User: The target is a DUF4242 domain-containing protein from Rhodobacterales.

Target sequence: MARKTFLAIHTYKSELAKKNTFESLKNTVRTDYEWADRWNFPKVQCIATWVGTDDFFFCHWEAETEEDIMTTLTENGLDENLITVAYPIIMHINKNECSGRDPYQVWADVKV

Starting minibinder: MDFEKELQGEIIFIHISAKRASKEKNLEKLEKLLSDQEDIYFDKYEEMEEAGASDKFFDDLEAAYNFVKEKYEELSQ

Predicted complex (target, then binder):
Amino acid sequence: MARKTFLAIHTYKSELAKKNTFESLKNTVRTDYEWADRWNFPKVQCIATWVGTDDFFFCHWEAETEEDIMTTLTENGLDENLITVAYPIIMHINKNECSGRDPYQVWADVKV
Amino acid sequence: MDFEKELQGEIIFIHISAKRASKEKNLEKLEKLLSDQEDIYFDKYEEMEEAGASDKFFDDLEAAYNFVKEKYEELSQ
């Protein structure tokens, strides 16, 4: 089955959860190369993360299904400290990667 | 529409908003957010059980409710 793009929103359950996550990772994930290797699982892969100034962050996941993402988080103990929701993404536009496509074609294929 | 996913999205949004309200020391906002989380925790629980919501949903709901309640109580002293 083809992999799909998901955007996940993650937040820490508590200040302690945030602290535990930071302490467990800061000594083992010390470079962005190590980050990229850390989040590469058999069925799912985290491609990118966006971390803001508040206690939540966004991640770009590639997976066959949303359930594969959630199961992977649980199997690896990541959801002990995080609350997560993921949404499938059907369109991404980057102004530096334009190709002349119709940005609203996806809306024509989805009945409202 | 996946009702469990819709409520999960609401739970996480309220949780994030409560973190910000707590940082800002905005008691009025925390009180409203606690009320919103209570509406889910107490009023939607049975409906979600009948719908077969996952154990993870209920675990997350309880964690989010306890968090907002804790922040409200800390500030309201």

The structures and outcomes discussed here all come from computer predictions, with no experimental test behind them.

If the binder carried Asp60 to Val, would its binding to the target get stronger?

Advisor: No, it is predicted to weaken. Asp60, on the binder's third helix, forms a salt bridge with target Lys13 and rests against target Ile83. Valine cannot pair with a charge, which may be why the variant finds no reliable binding position. The starting design remains the reference, the best so far, on which each step builds.

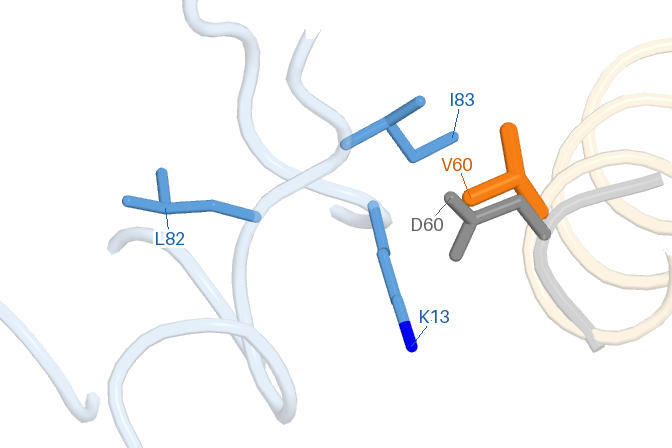
Asp60 to Val, overlaid on the earlier pose near target Lys13 and Ile83, with the old side chain gray, the new one orange and target residues blue. Each close-up shows one of several predicted models, with close polar atoms joined by dashes; the discussion ignores those that don't recur across predictions.

User: Could Lys23 to Leu weaken the interaction?

Advisor: Yes, the prediction is that it does. Lys23, on the binder's first helix, pairs with Asp54 in a target loop. With leucine, the complex has no dependable arrangement, plausibly because a greasy side chain offers that acid nothing. The reference stands.

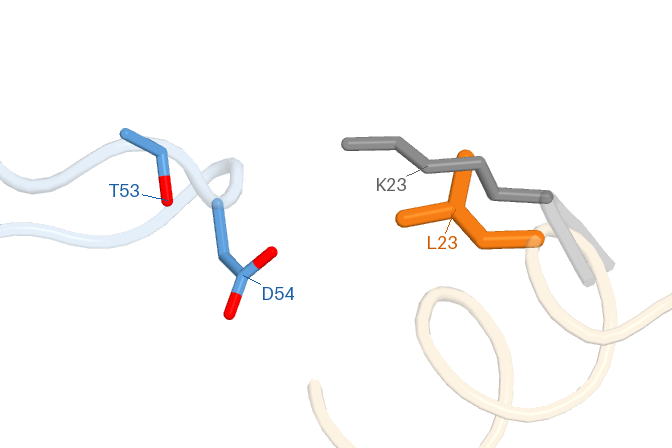
Lys23 to Leu, overlaid on the earlier pose near target Thr53 and Asp54.

User: Is a variant with Lys19 to Arg, Lys56 to Tyr and Ala63 to Leu worse at binding than the reference?

Advisor: Yes, it is computed to be worse, and is set aside. Binder Lys19 hydrogen bonds to target Thr11 and the backbone of Tyr12 and Asp55. On the third helix, Lys56 lies against target Met70 and Asp79, and Ala63 against target Lys13. All three replacements add bulk, so crowding is possible, but the variant's placement is uncertain and none can be singled out.

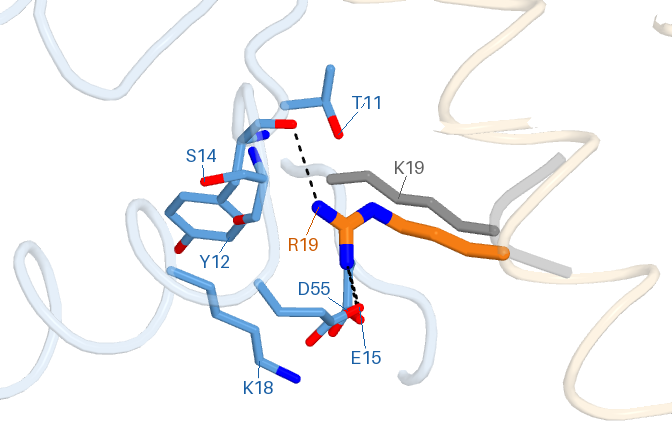
Lys19 to Arg, with target Thr11, Tyr12 and Asp55.

User: With Ile12 to Trp and His15 to Arg, would binding get stronger?

Advisor: No, it is expected to weaken, so neither is kept. Binder Ile12 nestles among target strand residues Ile9, Thr11, Ile83, Thr84 and Val85, while His15 hydrogen bonds to the backbone of target Tyr12 and Lys13. No convincing complex emerges. Tryptophan may be too large, or arginine may sit poorly beside the positive Lys13.

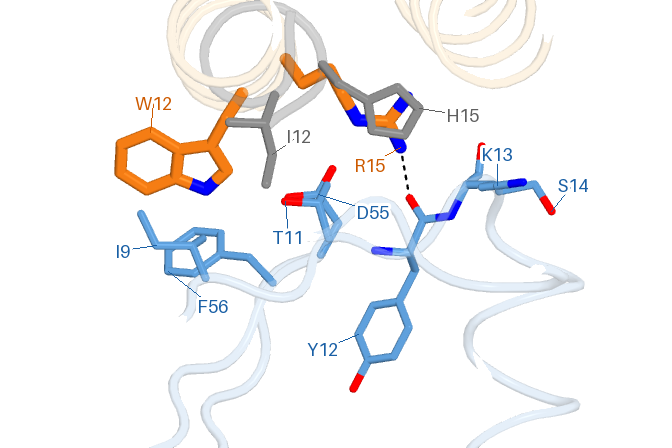
Ile12 to Trp and His15 to Arg, with target Ile9, Thr11, Tyr12 and Lys13.

User: Could Phe67 to Gln weaken the interaction?

Advisor: Yes, it likely does in the model, and phenylalanine stays. This third-helix residue only grazes target Lys13 and Ser14, yet glutamine leaves the binder without a clear placement. Such light contact hardly explains the result.

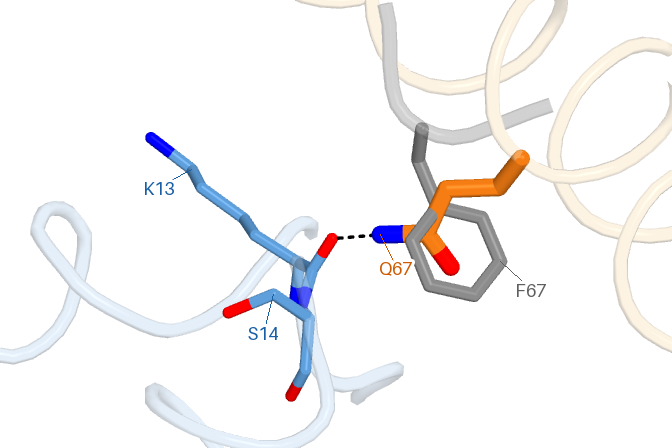
Phe67 to Gln, with target Lys13 and Ser14.

User: Is the Arg20 to Asn variant a worse binder?

Advisor: Yes, it is predicted to be worse, and is dropped. Arg20, on the first helix, just brushes target Asp54. Asparagine is shorter and neutral, so it may forfeit a useful attraction to that acid, though its contacts cannot be read with confidence.

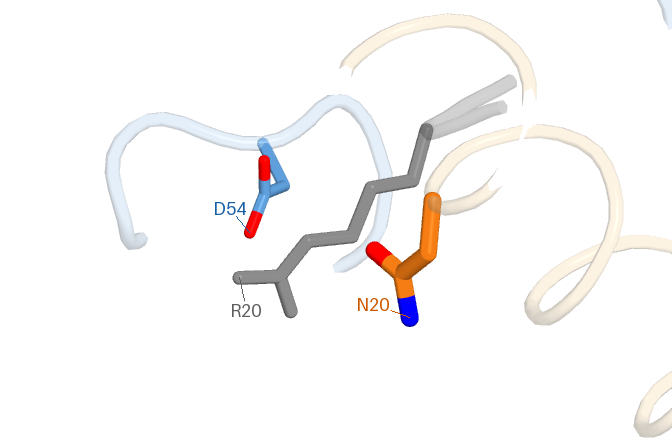
Arg20 to Asn, with target Asp54.

User: Would Asp60 to Thr make binding stronger?

Advisor: No, predicted binding weakens, and aspartate stays. As with valine, no trustworthy pose appears. Threonine is polar but uncharged, and both branch close to the backbone, which helices tolerate poorly. Either the lost pairing with target Lys13 or that shape could account for both results.

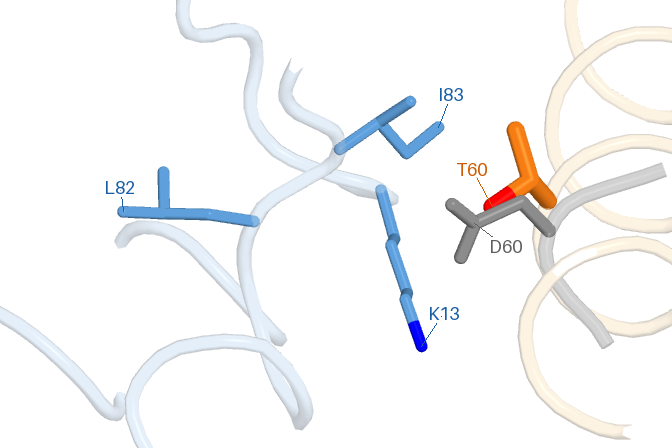
Asp60 to Thr, with target Lys13, Leu82 and Ile83.

User: Could Phe13 to Ala weaken the interaction?

Advisor: Yes, it is expected to, so the reference is unchanged. Binder Phe13, on the first helix, has no consistent target contact here, yet the alanine variant fails to dock reliably. Contacts do not explain this; the ring may support the binder's own structure.

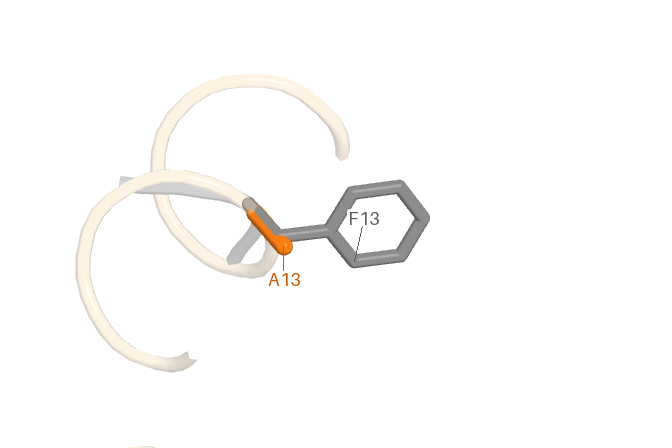
Phe13 to Ala, with no target residue near enough to be drawn.

User: Is a variant with Met1 to Gln, Lys19 to Gln and Ala63 to Thr worse at binding?

Advisor: No, it is predicted to be better, and becomes the reference. Binder position 1 stays clear of the target. Gln19 keeps the hydrogen bonds to target Thr11 and the Tyr12 backbone but loses touch with Asp55, suggesting that hydrogen bonding matters more here than charge. Thr63 rests on target Lys13, as alanine did.

Elsewhere, binder Lys23 switches its salt bridge from target Asp54 to Asp55, and binder Ile12 loses contact with target Ile9 and Thr11. The gain belongs to the three replacements as a group.

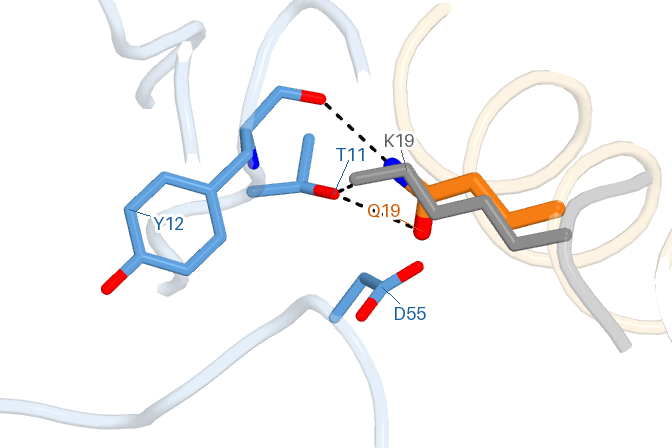
Lys19 to Gln, with target Thr11, Tyr12 and Asp55.

User: If the binder carried Phe67 to His, would binding get stronger?

Advisor: No, it would weaken in the model, so it is not adopted. Phe67 now rests against target Ser14, and histidine yields no settled pose. Both histidine and glutamine are more polar than phenylalanine, hinting that the position favors a hydrophobic ring.

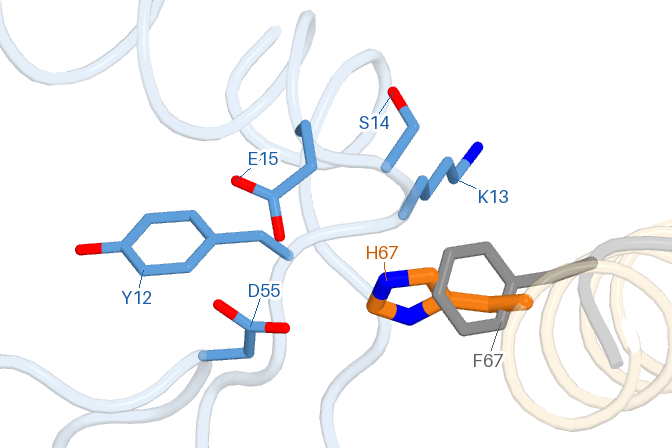
Phe67 to His, with target Lys13, Ser14 and Glu15.

User: Could Ile16 to Glu weaken the interaction?

Advisor: Yes, that is the prediction, and isoleucine stays. Binder Ile16, on the first helix, covers target Thr11 and Phe56. Glutamate retains only the Phe56 contact, and placing a charge against that ring is probably costly.

Binder Lys23 gains a salt bridge with target Glu15, and binder Lys56 a hydrogen bond to the target's Thr84 backbone. However, binder Gln8 and Ile12 lose their hold on Thr84, and binder Lys5 no longer packs against target Glu66.

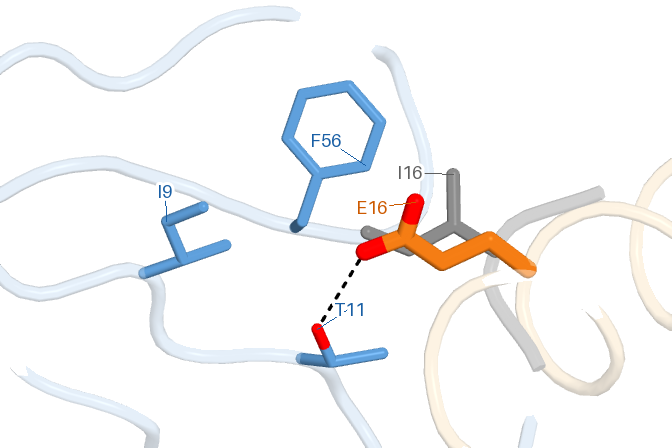
Ile16 to Glu, with target Ile9, Thr11 and Phe56.

User: Is a variant with Lys56 to Val, Asp60 to Ala and Phe67 to Leu a worse binder?

Advisor: Yes, it is computed to be far worse, and is discarded. In the reference, these third-helix residues meet the target at Met70 and Asp79, at Ile83, and at Ser14, respectively. Shrinking them all may strip away that helix's support, but with no credible pose the loss cannot be apportioned.

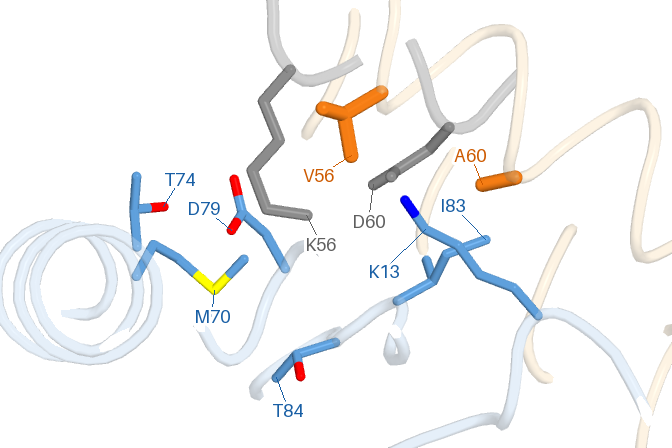
Lys56 to Val and Asp60 to Ala, with target Lys13, Met70, Asp79 and Ile83.

User: Would Lys56 to Arg make binding stronger?

Advisor: Yes, it is predicted to get much stronger, making this the new reference. Lysine touches target Met70 and Asp79, whereas arginine holds steadily only to Met70 here. Binder Phe13 gains contact with target Ile9, while binder His15 stops packing against target Lys13 and Gln19 loses its bond to the target's Tyr12 backbone.

These shifts do not explain so large a gain. Arginine keeps the positive charge and offers a broader tip with more hydrogen bond donors, which may suit this helical part of the target.

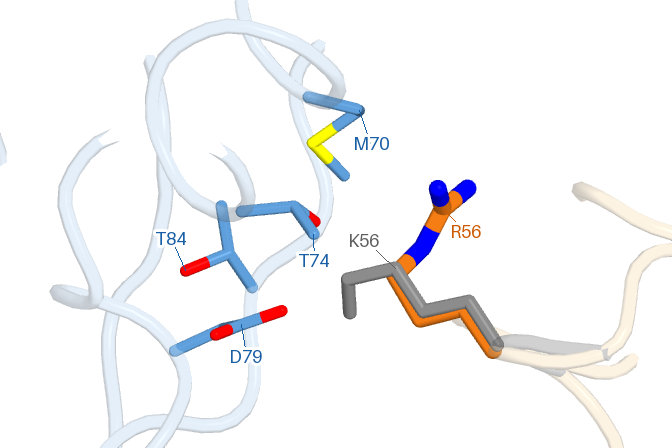
Lys56 to Arg, with target Met70, Thr74 and Asp79.

User: Could Gln8 to Asn together with Arg56 to Pro weaken the interaction?

Advisor: Yes, predicted binding falls sharply, and neither is kept. Binder Gln8, on the first helix, hydrogen bonds to the backbone of target Thr84 and touches Val85, and asparagine may be too short to reach. Proline removes the arginine that lies on target Met70 and could distort the third helix. The pose is too uncertain to separate these effects.

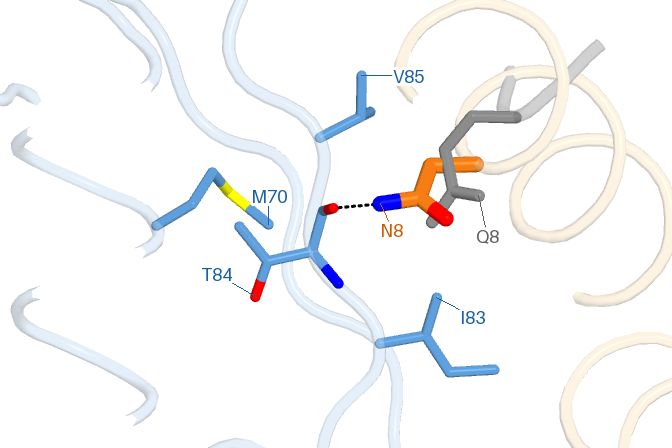
Gln8 to Asn, with target Ile83, Thr84 and Val85.

User: Is the Ser54 to Pro variant worse at binding?

Advisor: Yes, far worse by prediction, so serine stays. Binder Ser54 lies in the loop before the third helix and makes no lasting target contact. The variant has no well-defined pose, perhaps because proline restricts the backbone and misplaces that helix.

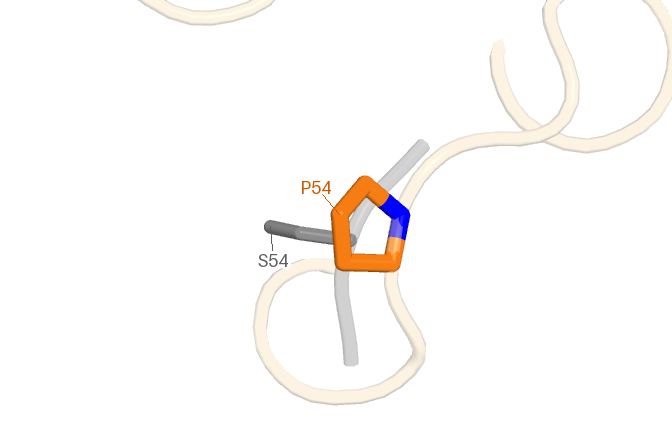
Ser54 to Pro, overlaid on the earlier pose, with no target residue near enough to be drawn.

User: If the binder carried Lys5 to His, would binding get stronger?

Advisor: Yes, it is expected to strengthen, and this becomes the reference. Lys5, early in the first helix, forms a salt bridge with target Glu66, touches Val85 and Tyr87, and hydrogen bonds to the Ala86 backbone. Histidine trades the salt bridge for a hydrogen bond to Glu66 and keeps the contacts with the other three. A compact ring may fill this spot with less loss of flexibility than lysine.

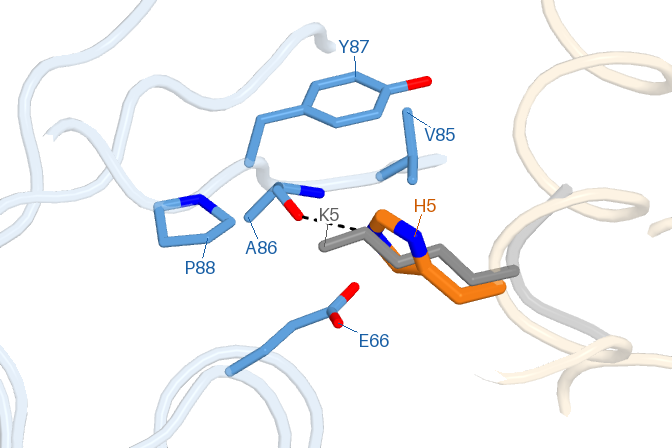
Lys5 to His, with target Glu66, Val85, Ala86 and Tyr87.

User: Could Ile12 to Val with Ser17 to Ala weaken the interaction?

Advisor: That is unlikely; the pair is predicted to strengthen it, and is carried forward. Binder Val12 covers target Ile83, Thr84 and Val85, just as isoleucine did, and position 17 remains off the interface. New packing appears between binder His5 and target Glu66, binder Phe13 and target Tyr87, and binder His15 and target Ile83. The smaller valine may let the helix settle closer, or alanine may stabilize it; this step cannot tell which.

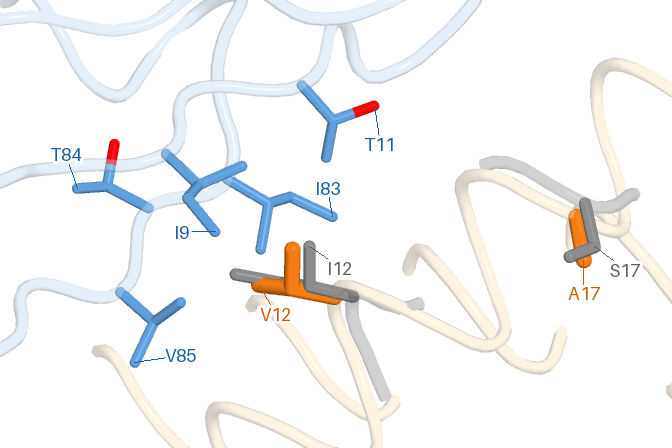
Ile12 to Val and Ser17 to Ala, with target Ile83, Thr84 and Val85.

User: Is a variant with His15 to Phe, Ile16 to Met and Lys23 to Asn worse than the reference?

Advisor: Yes, it is modelled as far worse, and is not retained. Phe15 lies against target Thr11, Tyr12, Lys13 and Ile83 but cannot make histidine's backbone hydrogen bonds. Met16 adds contact with target Ile9. Asn23 leaves the interface, giving up salt bridges to target Glu15 and Asp55, though also avoiding repulsion from target Lys18.

Binder Val12 shifts from target Ile83 and Thr84 toward Ile9, and Gln19 loses its bond to target Thr11. The added packing apparently cannot make up for the lost polar contacts.

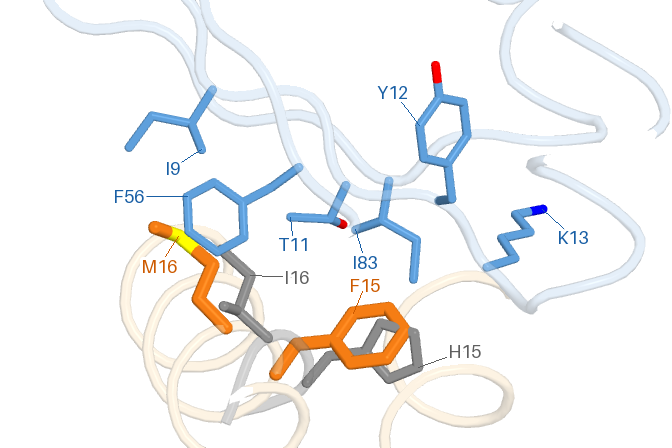
His15 to Phe and Ile16 to Met, with target Thr11, Tyr12, Lys13 and Phe56.

User: With His15 to Asn and Arg20 to Tyr, would binding get stronger?

Advisor: No, it is predicted to weaken greatly, and the reference holds. Asn15 has no stable target contact, so the bonds to the target's Tyr12 and Lys13 backbone disappear. Tyr20 replaces a salt bridge to target Asp54 with a hydrogen bond and leans on target Phe56. Binder His5 also slips off target Val85, and Val12 off target Ile83 and Thr84. Either replacement could be responsible.

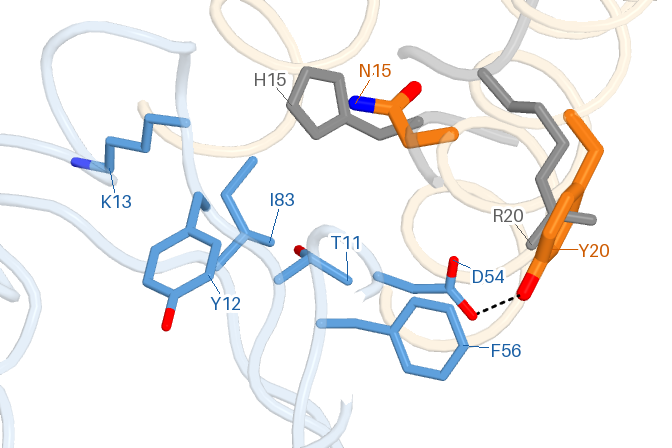
Arg20 to Tyr and His15 to Asn, with target Tyr12, Lys13, Asp54 and Phe56.

User: Which design comes out best, and what does this target want from a binder?

Advisor: The best carries Met1 to Gln, Lys5 to His, Ile12 to Val, Ser17 to Ala, Lys19 to Gln, Lys56 to Arg and Ala63 to Thr. It is predicted to bind far better than the starting design, with a confidently modelled interface.

Its sequence is: QDFEHELQGEIVFIHIAAQRASKEKNLEKLEKLLSDQEDIYFDKYEEMEEAGASDRFFDDLETAYNFVKEKYEELSQ

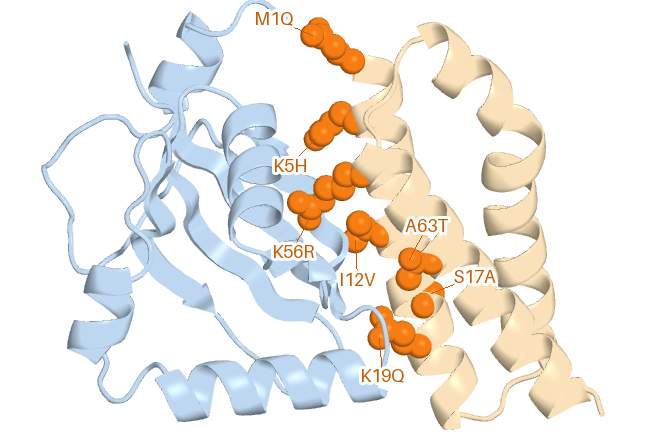
The whole final complex, with the target pale blue, the binder pale orange and side chains that differ from the start as orange spheres.

The predictions favor a first helix that lays hydrophobic side chains on the target's strands: compact Val12 on target Ile83 to Val85, Phe13 on target Ile9 and Tyr87, and Ile16 on target Thr11 and Phe56. Around them, binder His5, Gln8, His15 and Gln19 hydrogen bond to the target's backbone, while positive Arg20 and Lys23 meet target Asp54, Asp55 and Glu15.

On the third helix, they favor arginine at position 56, the largest gain from a lone replacement. In the final model it touches target Asp79 and hydrogen bonds to target Thr74 and the Met70 backbone. Binder Asp60, Thr63 and Phe67 rest along target Ile83, Lys13 and Ser14.

The predictions argue against a negative charge at binder position 16, neutral residues at 20 and 23, loss of the ring at 13, valine or threonine at 60, polar residues at 67 and proline at 54. Every variant lacking His15 also fares worse, although each carries other replacements too.